# Shaping a Minibinder for RecX

The target is the regulatory protein RecX from Arthrobacter.

Target sequence: MASPQRELDQVANLGQRGWRDDDSAARVLEILAGLRQGGLIGPDAILEDMRSRGFSRADLARLRLLIRKTPAEAPTPR

Starting binder: SPEERRERRIARIARRQYEDASLDDLEDLLRDQRSKQRRGQGDPRKVRVHIRVLEELIAEKRAAEAA

Structure prediction before any mutation:
């Protein structure tokens, strides 16, 4: 059974090392793309999970910008 | 100068990072960067350039909203 918890833990861990640098941002974008492609969790739920973990408003603002850069849906032609 | 080229690169990357942020988000990010600057955290050149970019973007968005 697929679960977003592992991926959410990875995003949180990278946020503690600074989502501000290029390497962390690229890794987070890959994880976010997978989460959104899987359809198990949406952007607001991801942000709320990080908020519940104690990330500051500034950190959430950074994550929101990264989420905006990920594809909204899986790359299925329609 | 090499230093000016490096700062322009940092500014370009920072502006691309922040350009789609809401005014509220930009203000939170600026407050955070200023706090880091006061505490001497992070790379001082990078922090200074990020503050300048955030201030510019905030001014631009406020001007657009006043129109």
């Amino acid at each position: 059974m697929a679960s977003p918890q592992r991926e959410l833990d990875q995003v949180a861990n990278l946020g503690q090392r600074g989502w501000r640098d290029d390497d962390s941002a690229a890794r987070v974008l890959e994880i976010l793309a997978g989460l959104r492609q899987g359809g198990l969790i949406g952007p607001d739920a991801i942000l709320e999970d990080m908020r519940s973990r104690g990330f500051s408003r500034a950190d959430l603002a950074r994550l929101r910008l990264l989420i905006r850069k990920t594809p909204a849906e899986a790359p299925t032609p329609r | 100068s090499p230093e000016e080229r490096r700062e322009r690169r940092i500014a370009r990357i920072a502006r691309r990072q922040y350009e789609d942020a809401s005014l509220d988000d930009l203000e939170d990010l600026l407050r955070d960067q200023r706090s880091k600057q006061r505490r001497g955290q992070g790379d001082p050149r990078k922090v200074r350039v990020h503050i300048r970019v955030l201030e510019e973007l905030i001014a631009e968005k406020r001007a657009a909203e006043a129109a």

All structures and binding outcomes here are computed predictions, not measurements.

## The middle of helix 2

The first mutant makes three swaps in the binder's helix 2: D25R, L29A and Q33L. If tested, it should come out far behind the starting design, which remains the current lead. Originally, Asp25 forms a salt bridge with target Arg64, Leu29 rests against target Ala58, Ala61 and Arg62, and Gln33 only grazes the surface. The mutant has no reliable bound position. Charge repulsion at 25 and lost packing at 29 are plausible causes, but they cannot be separated here.

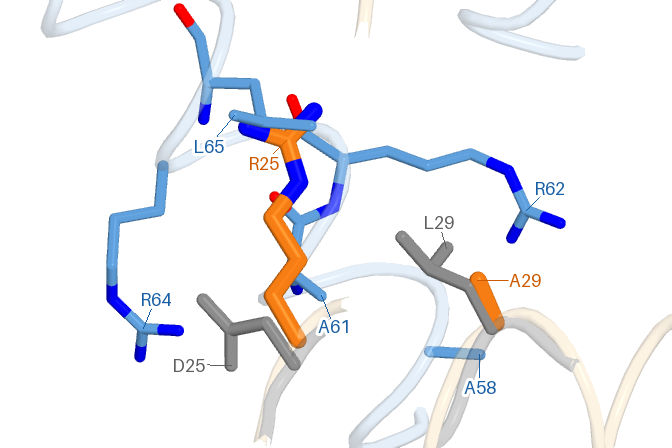
D25R and L29A laid onto the earlier pose, with old side chains gray, new ones orange, and target Ala58, Ala61, Arg62 and Arg64 blue. Here and below, any dashes link polar atoms that lie close in one sampled model; a bond that most other predictions lack is treated as absent in the text.

Applied to the current lead, L29I is predicted to be roughly binding-neutral. Isoleucine keeps leucine's contacts with target Ala61 and Arg62 but gives up Ala58, while binder Lys36 comes to rest against target Arg20. The two equally sized hydrocarbon side chains seem to serve about equally well. The lead keeps Leu29.

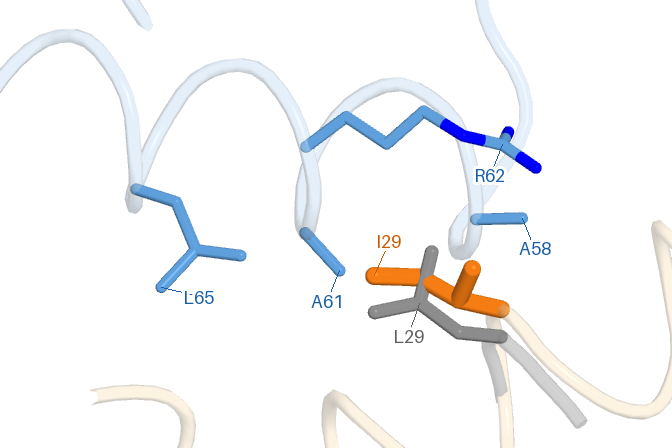
L29I beside target Ala58, Ala61, Arg62 and Leu65.

The binder bearing L29Q is expected to underperform the current lead badly, with no convincing complex. Glutamine is close to leucine in size but brings a polar amide to the methyl groups of target Ala58 and Ala61. Shielding an amide from water without supplying hydrogen-bond partners is costly, which probably explains why isoleucine is tolerated and glutamine is not.

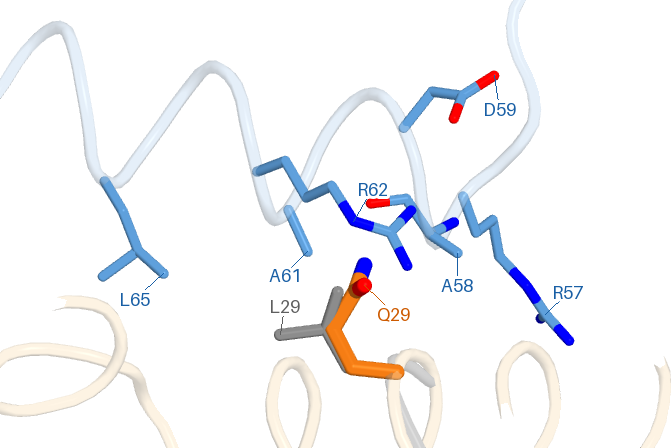
L29Q laid onto the earlier pose, near target Ala58, Ala61 and Arg62.

## The loop and the far end of helix 2

Applied to this binder, A21G is predicted to be neutral for binding. Ala21, in the loop before helix 2, lies against target Leu65, whereas glycine only brushes Leu65 and Arg68. Elsewhere, binder Arg16 gains a backbone hydrogen bond to target Lys69, and binder Asp32 loses its salt bridge with target Arg62. These changes may offset one another, and Ala21 stays.

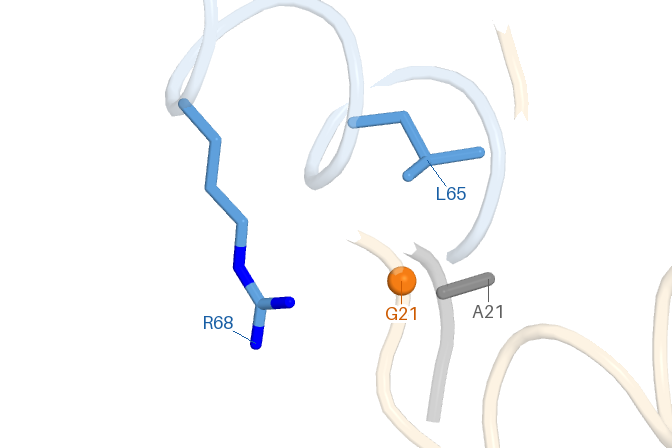
A21G beside target Leu65 and Arg68.

One would expect the K36M mutant to bind more tightly than the current lead. Lys36, farther along helix 2, holds a positive charge close to the positive Arg20 of the target. Methionine is uncharged and settles against that arginine, so the swap likely replaces repulsion with useful packing. This mutant becomes the current lead.

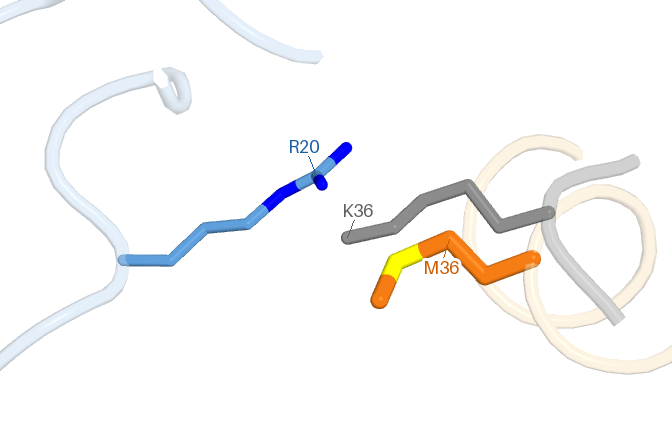
K36M beside target Arg20.

## Around the junction of helices 1 and 2

If Q17S, D20P and D25S are tested together, the mutant should fall far behind the current lead. Binder Gln17 in helix 1 and Asp20 in the loop make only glancing contacts, but Asp25 lies on target Ala61 and pairs with Arg64. After the swaps, no dependable binding mode emerges. Serine cannot preserve the salt bridge, and proline may distort the loop, so either could contribute.

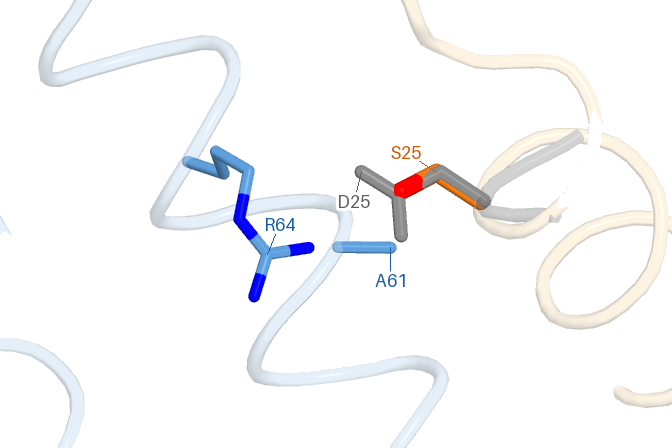
D25S laid onto the earlier pose, near target Ala61 and Arg64.

Applied to the current lead, the combination of A21F, D25T and R31D is predicted to disfavor binding strongly. R31D could in principle relieve the repulsion between binder Arg31 and target Arg57, yet the binder cannot be placed with confidence. Any benefit may be outweighed by losing the charge at 25, or by adding a ring where Ala21 now just skims target Leu65.

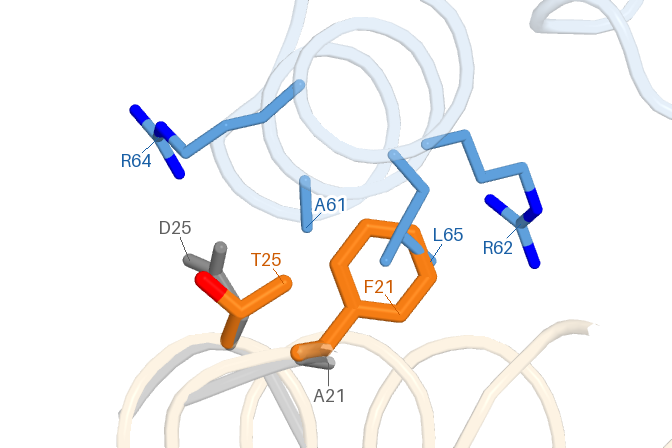
A21F and D25T laid onto the earlier pose, near target Ala61, Arg64 and Leu65.

The binder bearing A21Y alone is expected to underperform the current lead by a wide margin. Alanine's light touch on target Leu65 gives way to no well-defined complex at all. Since glycine is tolerated here, the likely problem is that an aromatic ring is too large. A sparse contact does not necessarily mean room to grow.

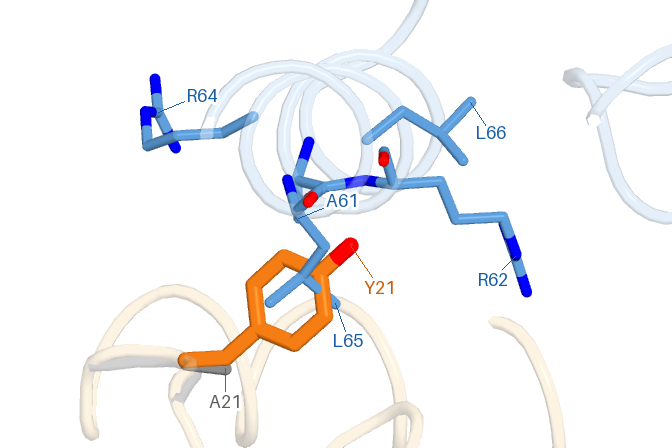
A21Y laid onto the earlier pose, near target Ala61, Arg62, Leu65 and Leu66.

Applied to this binder, R16A is predicted to leave binding about the same. Neither arginine nor alanine at this helix 1 position holds a lasting contact with the target, so the side chain appears to contribute little. The swap is not carried forward.

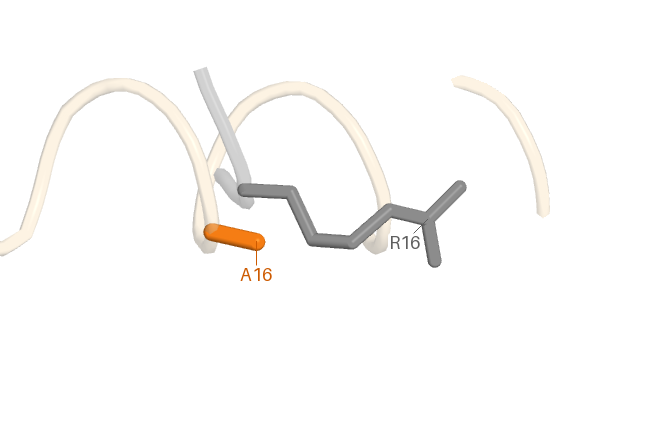
R16A, with no target residue close enough to be drawn.

## Helix 2 and its neighbors along the target helix

One would expect the mutant with D28Q, L29M and M36D to bind far more weakly than the current lead. The swaps disturb binder Asp28's salt bridge with target Arg57, Leu29's packing against target Ala61 and Arg62, and Met36's contact with target Arg20. No credible pose remains. An aspartate at 36 might seem a natural partner for arginine, but its own effect is hidden among the other changes.

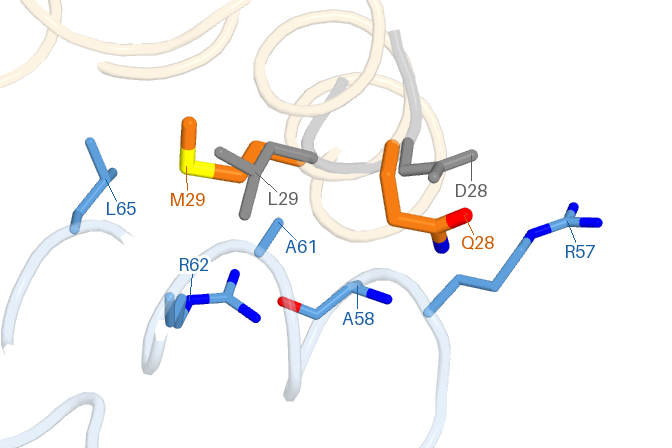
L29M and D28Q laid onto the earlier pose, near target Arg57, Ala58, Ala61 and Arg62.

If A21Y, D25E and L29Q are tested together, they should come out far behind the current lead. The binder again lacks a settled position, as it does with either A21Y or L29Q alone. This mutant therefore cannot tell us whether the longer glutamate could maintain Asp25's salt bridge with target Arg64.

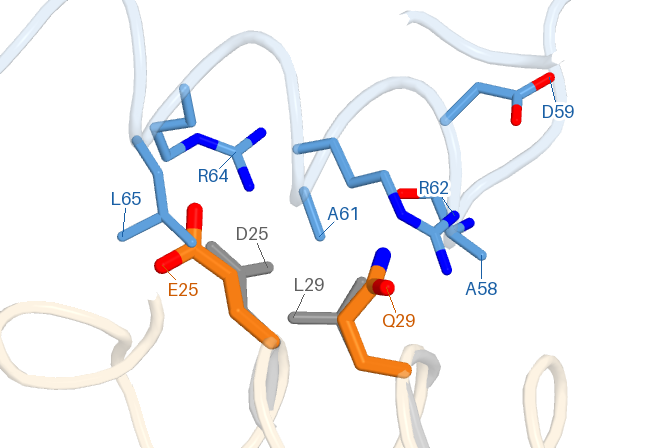
L29Q and D25E laid onto the earlier pose, near target Ala58, Ala61, Arg62 and Arg64.

Applied to the current lead, Q17T, D25K and Q33E are together predicted to disfavor binding heavily, leaving the bound arrangement uncertain. Binder Gln17 only grazes target Leu65 and Lys69, and Gln33 scarcely reaches target Arg62. Suspicion falls mainly on Lys25, which puts a positive charge where aspartate paired with target Arg64, although that swap is not isolated.

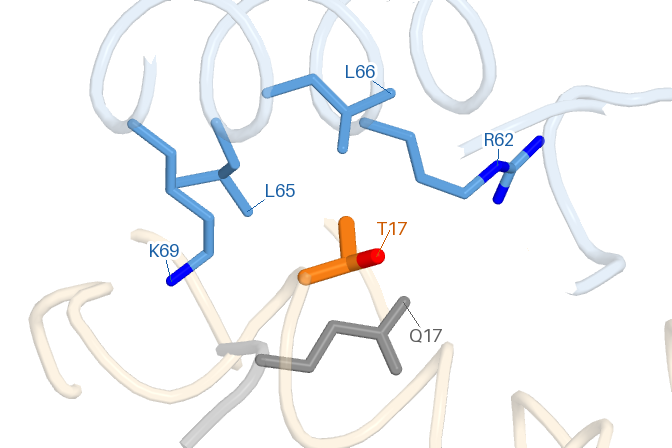
Q17T with target Arg62, Leu65, Leu66 and Lys69.

## Position 32 and the surrounding helices

The binder bearing D32A is expected to underperform the current lead. There, Asp32 of helix 2 sits against target Ala58 and forms salt bridges with target Arg20 and Arg62. Alanine retains only a faint contact with Ala58. The binder still docks, but the lost charge pairing probably weakens its hold.

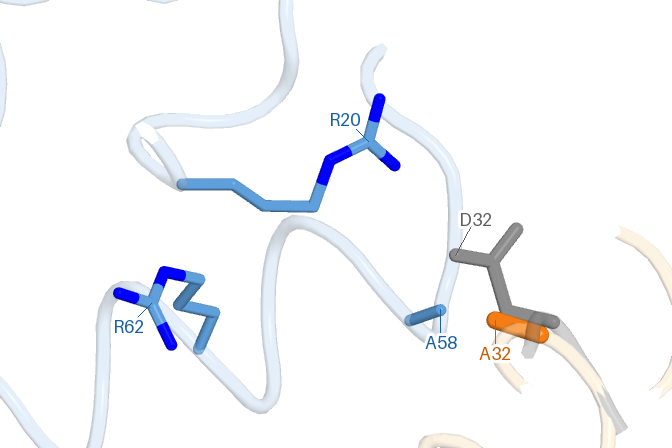
D32A beside target Arg20, Ala58 and Arg62.

Applied to this binder, the set L29I, R31A and D32S is predicted to be detrimental to binding. Ile29 preserves the packing against target Ala61 and Arg62, and Ala31 removes a positive charge near target Arg57. Ser32, however, loses the salt bridges and merely brushes target Ala58 and Arg62. The resemblance to D32A suggests that a hydroxyl is a poor substitute for the carboxylate.

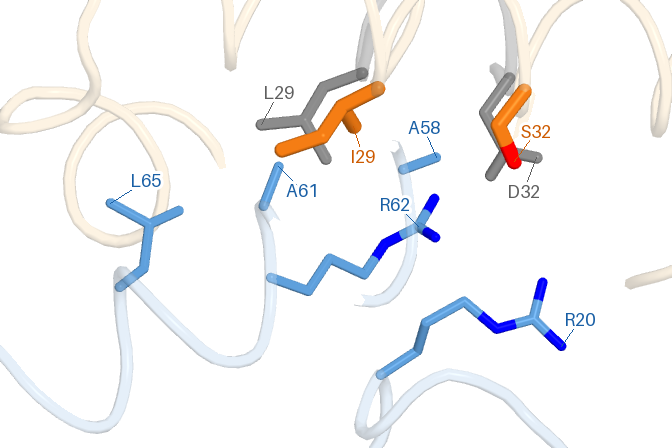
L29I and D32S beside target Arg20, Ala58, Ala61 and Arg62.

One would expect the mutant with I13K, L29I and R34Q to bind more tightly than the current lead. In helix 1, Ile13 has no stable target contact, whereas Lys13 forms a salt bridge with target Asp22. Ile29 keeps leucine's partners, and position 34 stays uninvolved before and after. The new charge pair is the most plausible source of the gain, though no mutant tests it alone. All three swaps pass into the new lead.

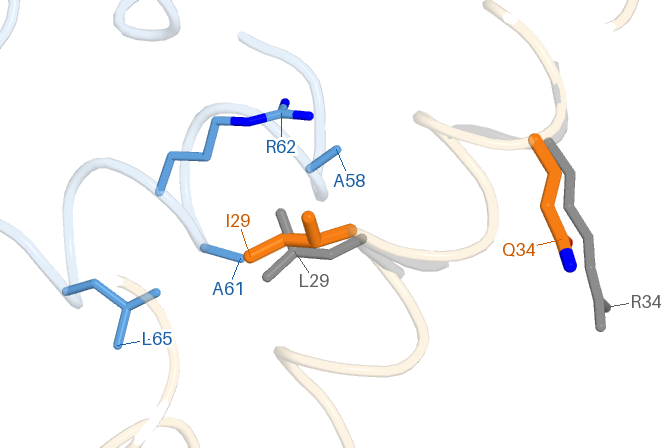
L29I and R34Q with target Ala58, Ala61, Arg62 and Leu65.

If D32Y is tested, it should come out far behind the current lead. Binder Asp32 rests on target Ala58 and pairs with Arg62, but with tyrosine no trustworthy pose is found. Alanine and serine also remove the charge yet still allow docking, so the bulky ring probably adds crowding to the electrostatic loss.

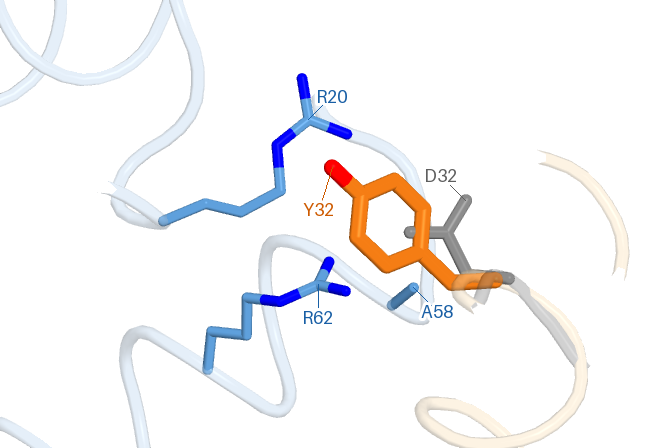
D32Y laid onto the earlier pose, near target Arg20, Ala58 and Arg62.

## Polar side chains of helix 2

Applied to the current lead, D24E is predicted to be binding-neutral. Binder Asp24 has no regular partner on the target, while the longer glutamate reaches target Arg57 to form a salt bridge. Perhaps the cost of ordering and desolvating a flexible side chain cancels the attraction. The lead keeps Asp24.

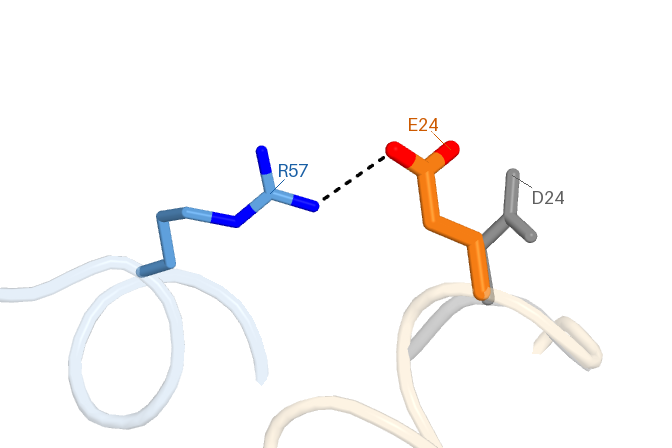
D24E beside target Arg57.

The binder bearing Q33N is expected to outperform the current lead. Shortening the side chain removes Gln33's marginal contact with target Arg62, while binder Lys46 in helix 3 gains a hydrogen bond to the backbone of target Arg20. Asn33 has no persistent target contact to explain the gain, so the effect may be indirect. This mutant becomes the current lead.

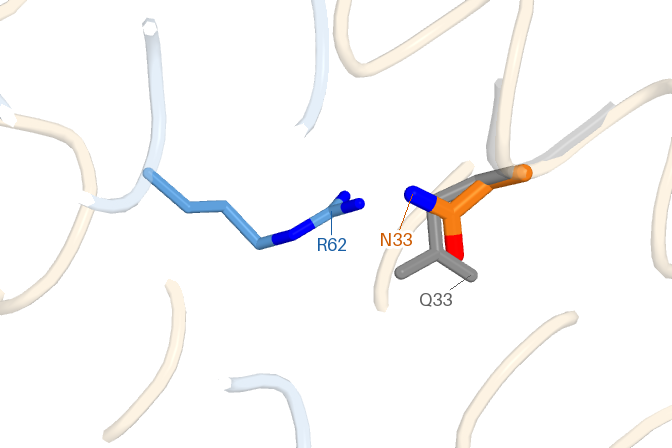
Q33N near target Arg62.

Applied to this binder, D25R is predicted to be severely detrimental to binding. Asp25 lies on target Ala61 and pairs with Arg64, and replacing it leaves no clear docking position. This one swap is thus enough to undo the modelled interface, probably by trading a salt bridge for repulsion and extra bulk. It is not kept.

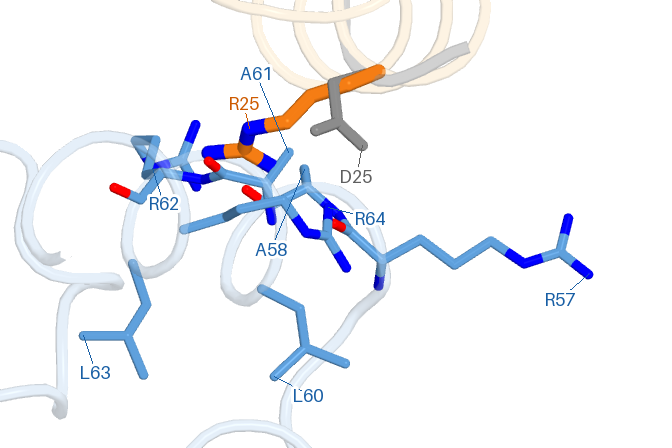
D25R laid onto the earlier pose, near target Arg57, Ala61 and Arg64.

## The whole interface

The best design carries I13K, L29I, Q33N, R34Q and K36M. It is predicted to bind far better than the starting binder, and its interface is modelled with confidence.

Final binder: SPEERRERRIARKARRQYEDASLDDLEDILRDNQSMQRRGQGDPRKVRVHIRVLEELIAEKRAAEAA

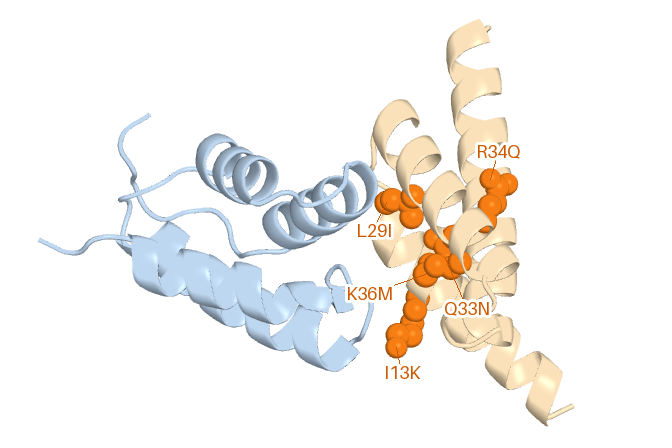
The final complex, with the target pale blue, the binder pale orange and side chains that differ from the start as orange spheres.

The predictions favor a binder that meets this arginine-rich surface with acidic side chains flanking a hydrophobic center. On helix 2, leucine or isoleucine at 29 covers target Ala61 and Arg62, while Asp25 pairs with target Arg64 and Asp32 with target Arg62. Binder Asp28 lies against target Arg57, though its importance is not tested alone. In the loop, position 21 should stay small beside target Leu65, which binder Tyr18 also contacts, and binder Asp20 adds a backbone hydrogen bond to target Arg68.

At the edges, the predictions favor methionine over lysine at 36, next to target Arg20, and asparagine over glutamine at 33. Lysine at 13, opposite target Asp22, probably helps as well. They argue against positive charge at 25, a polar amide at 29, loss of the acid at 32, and aromatic bulk at 21 or 32.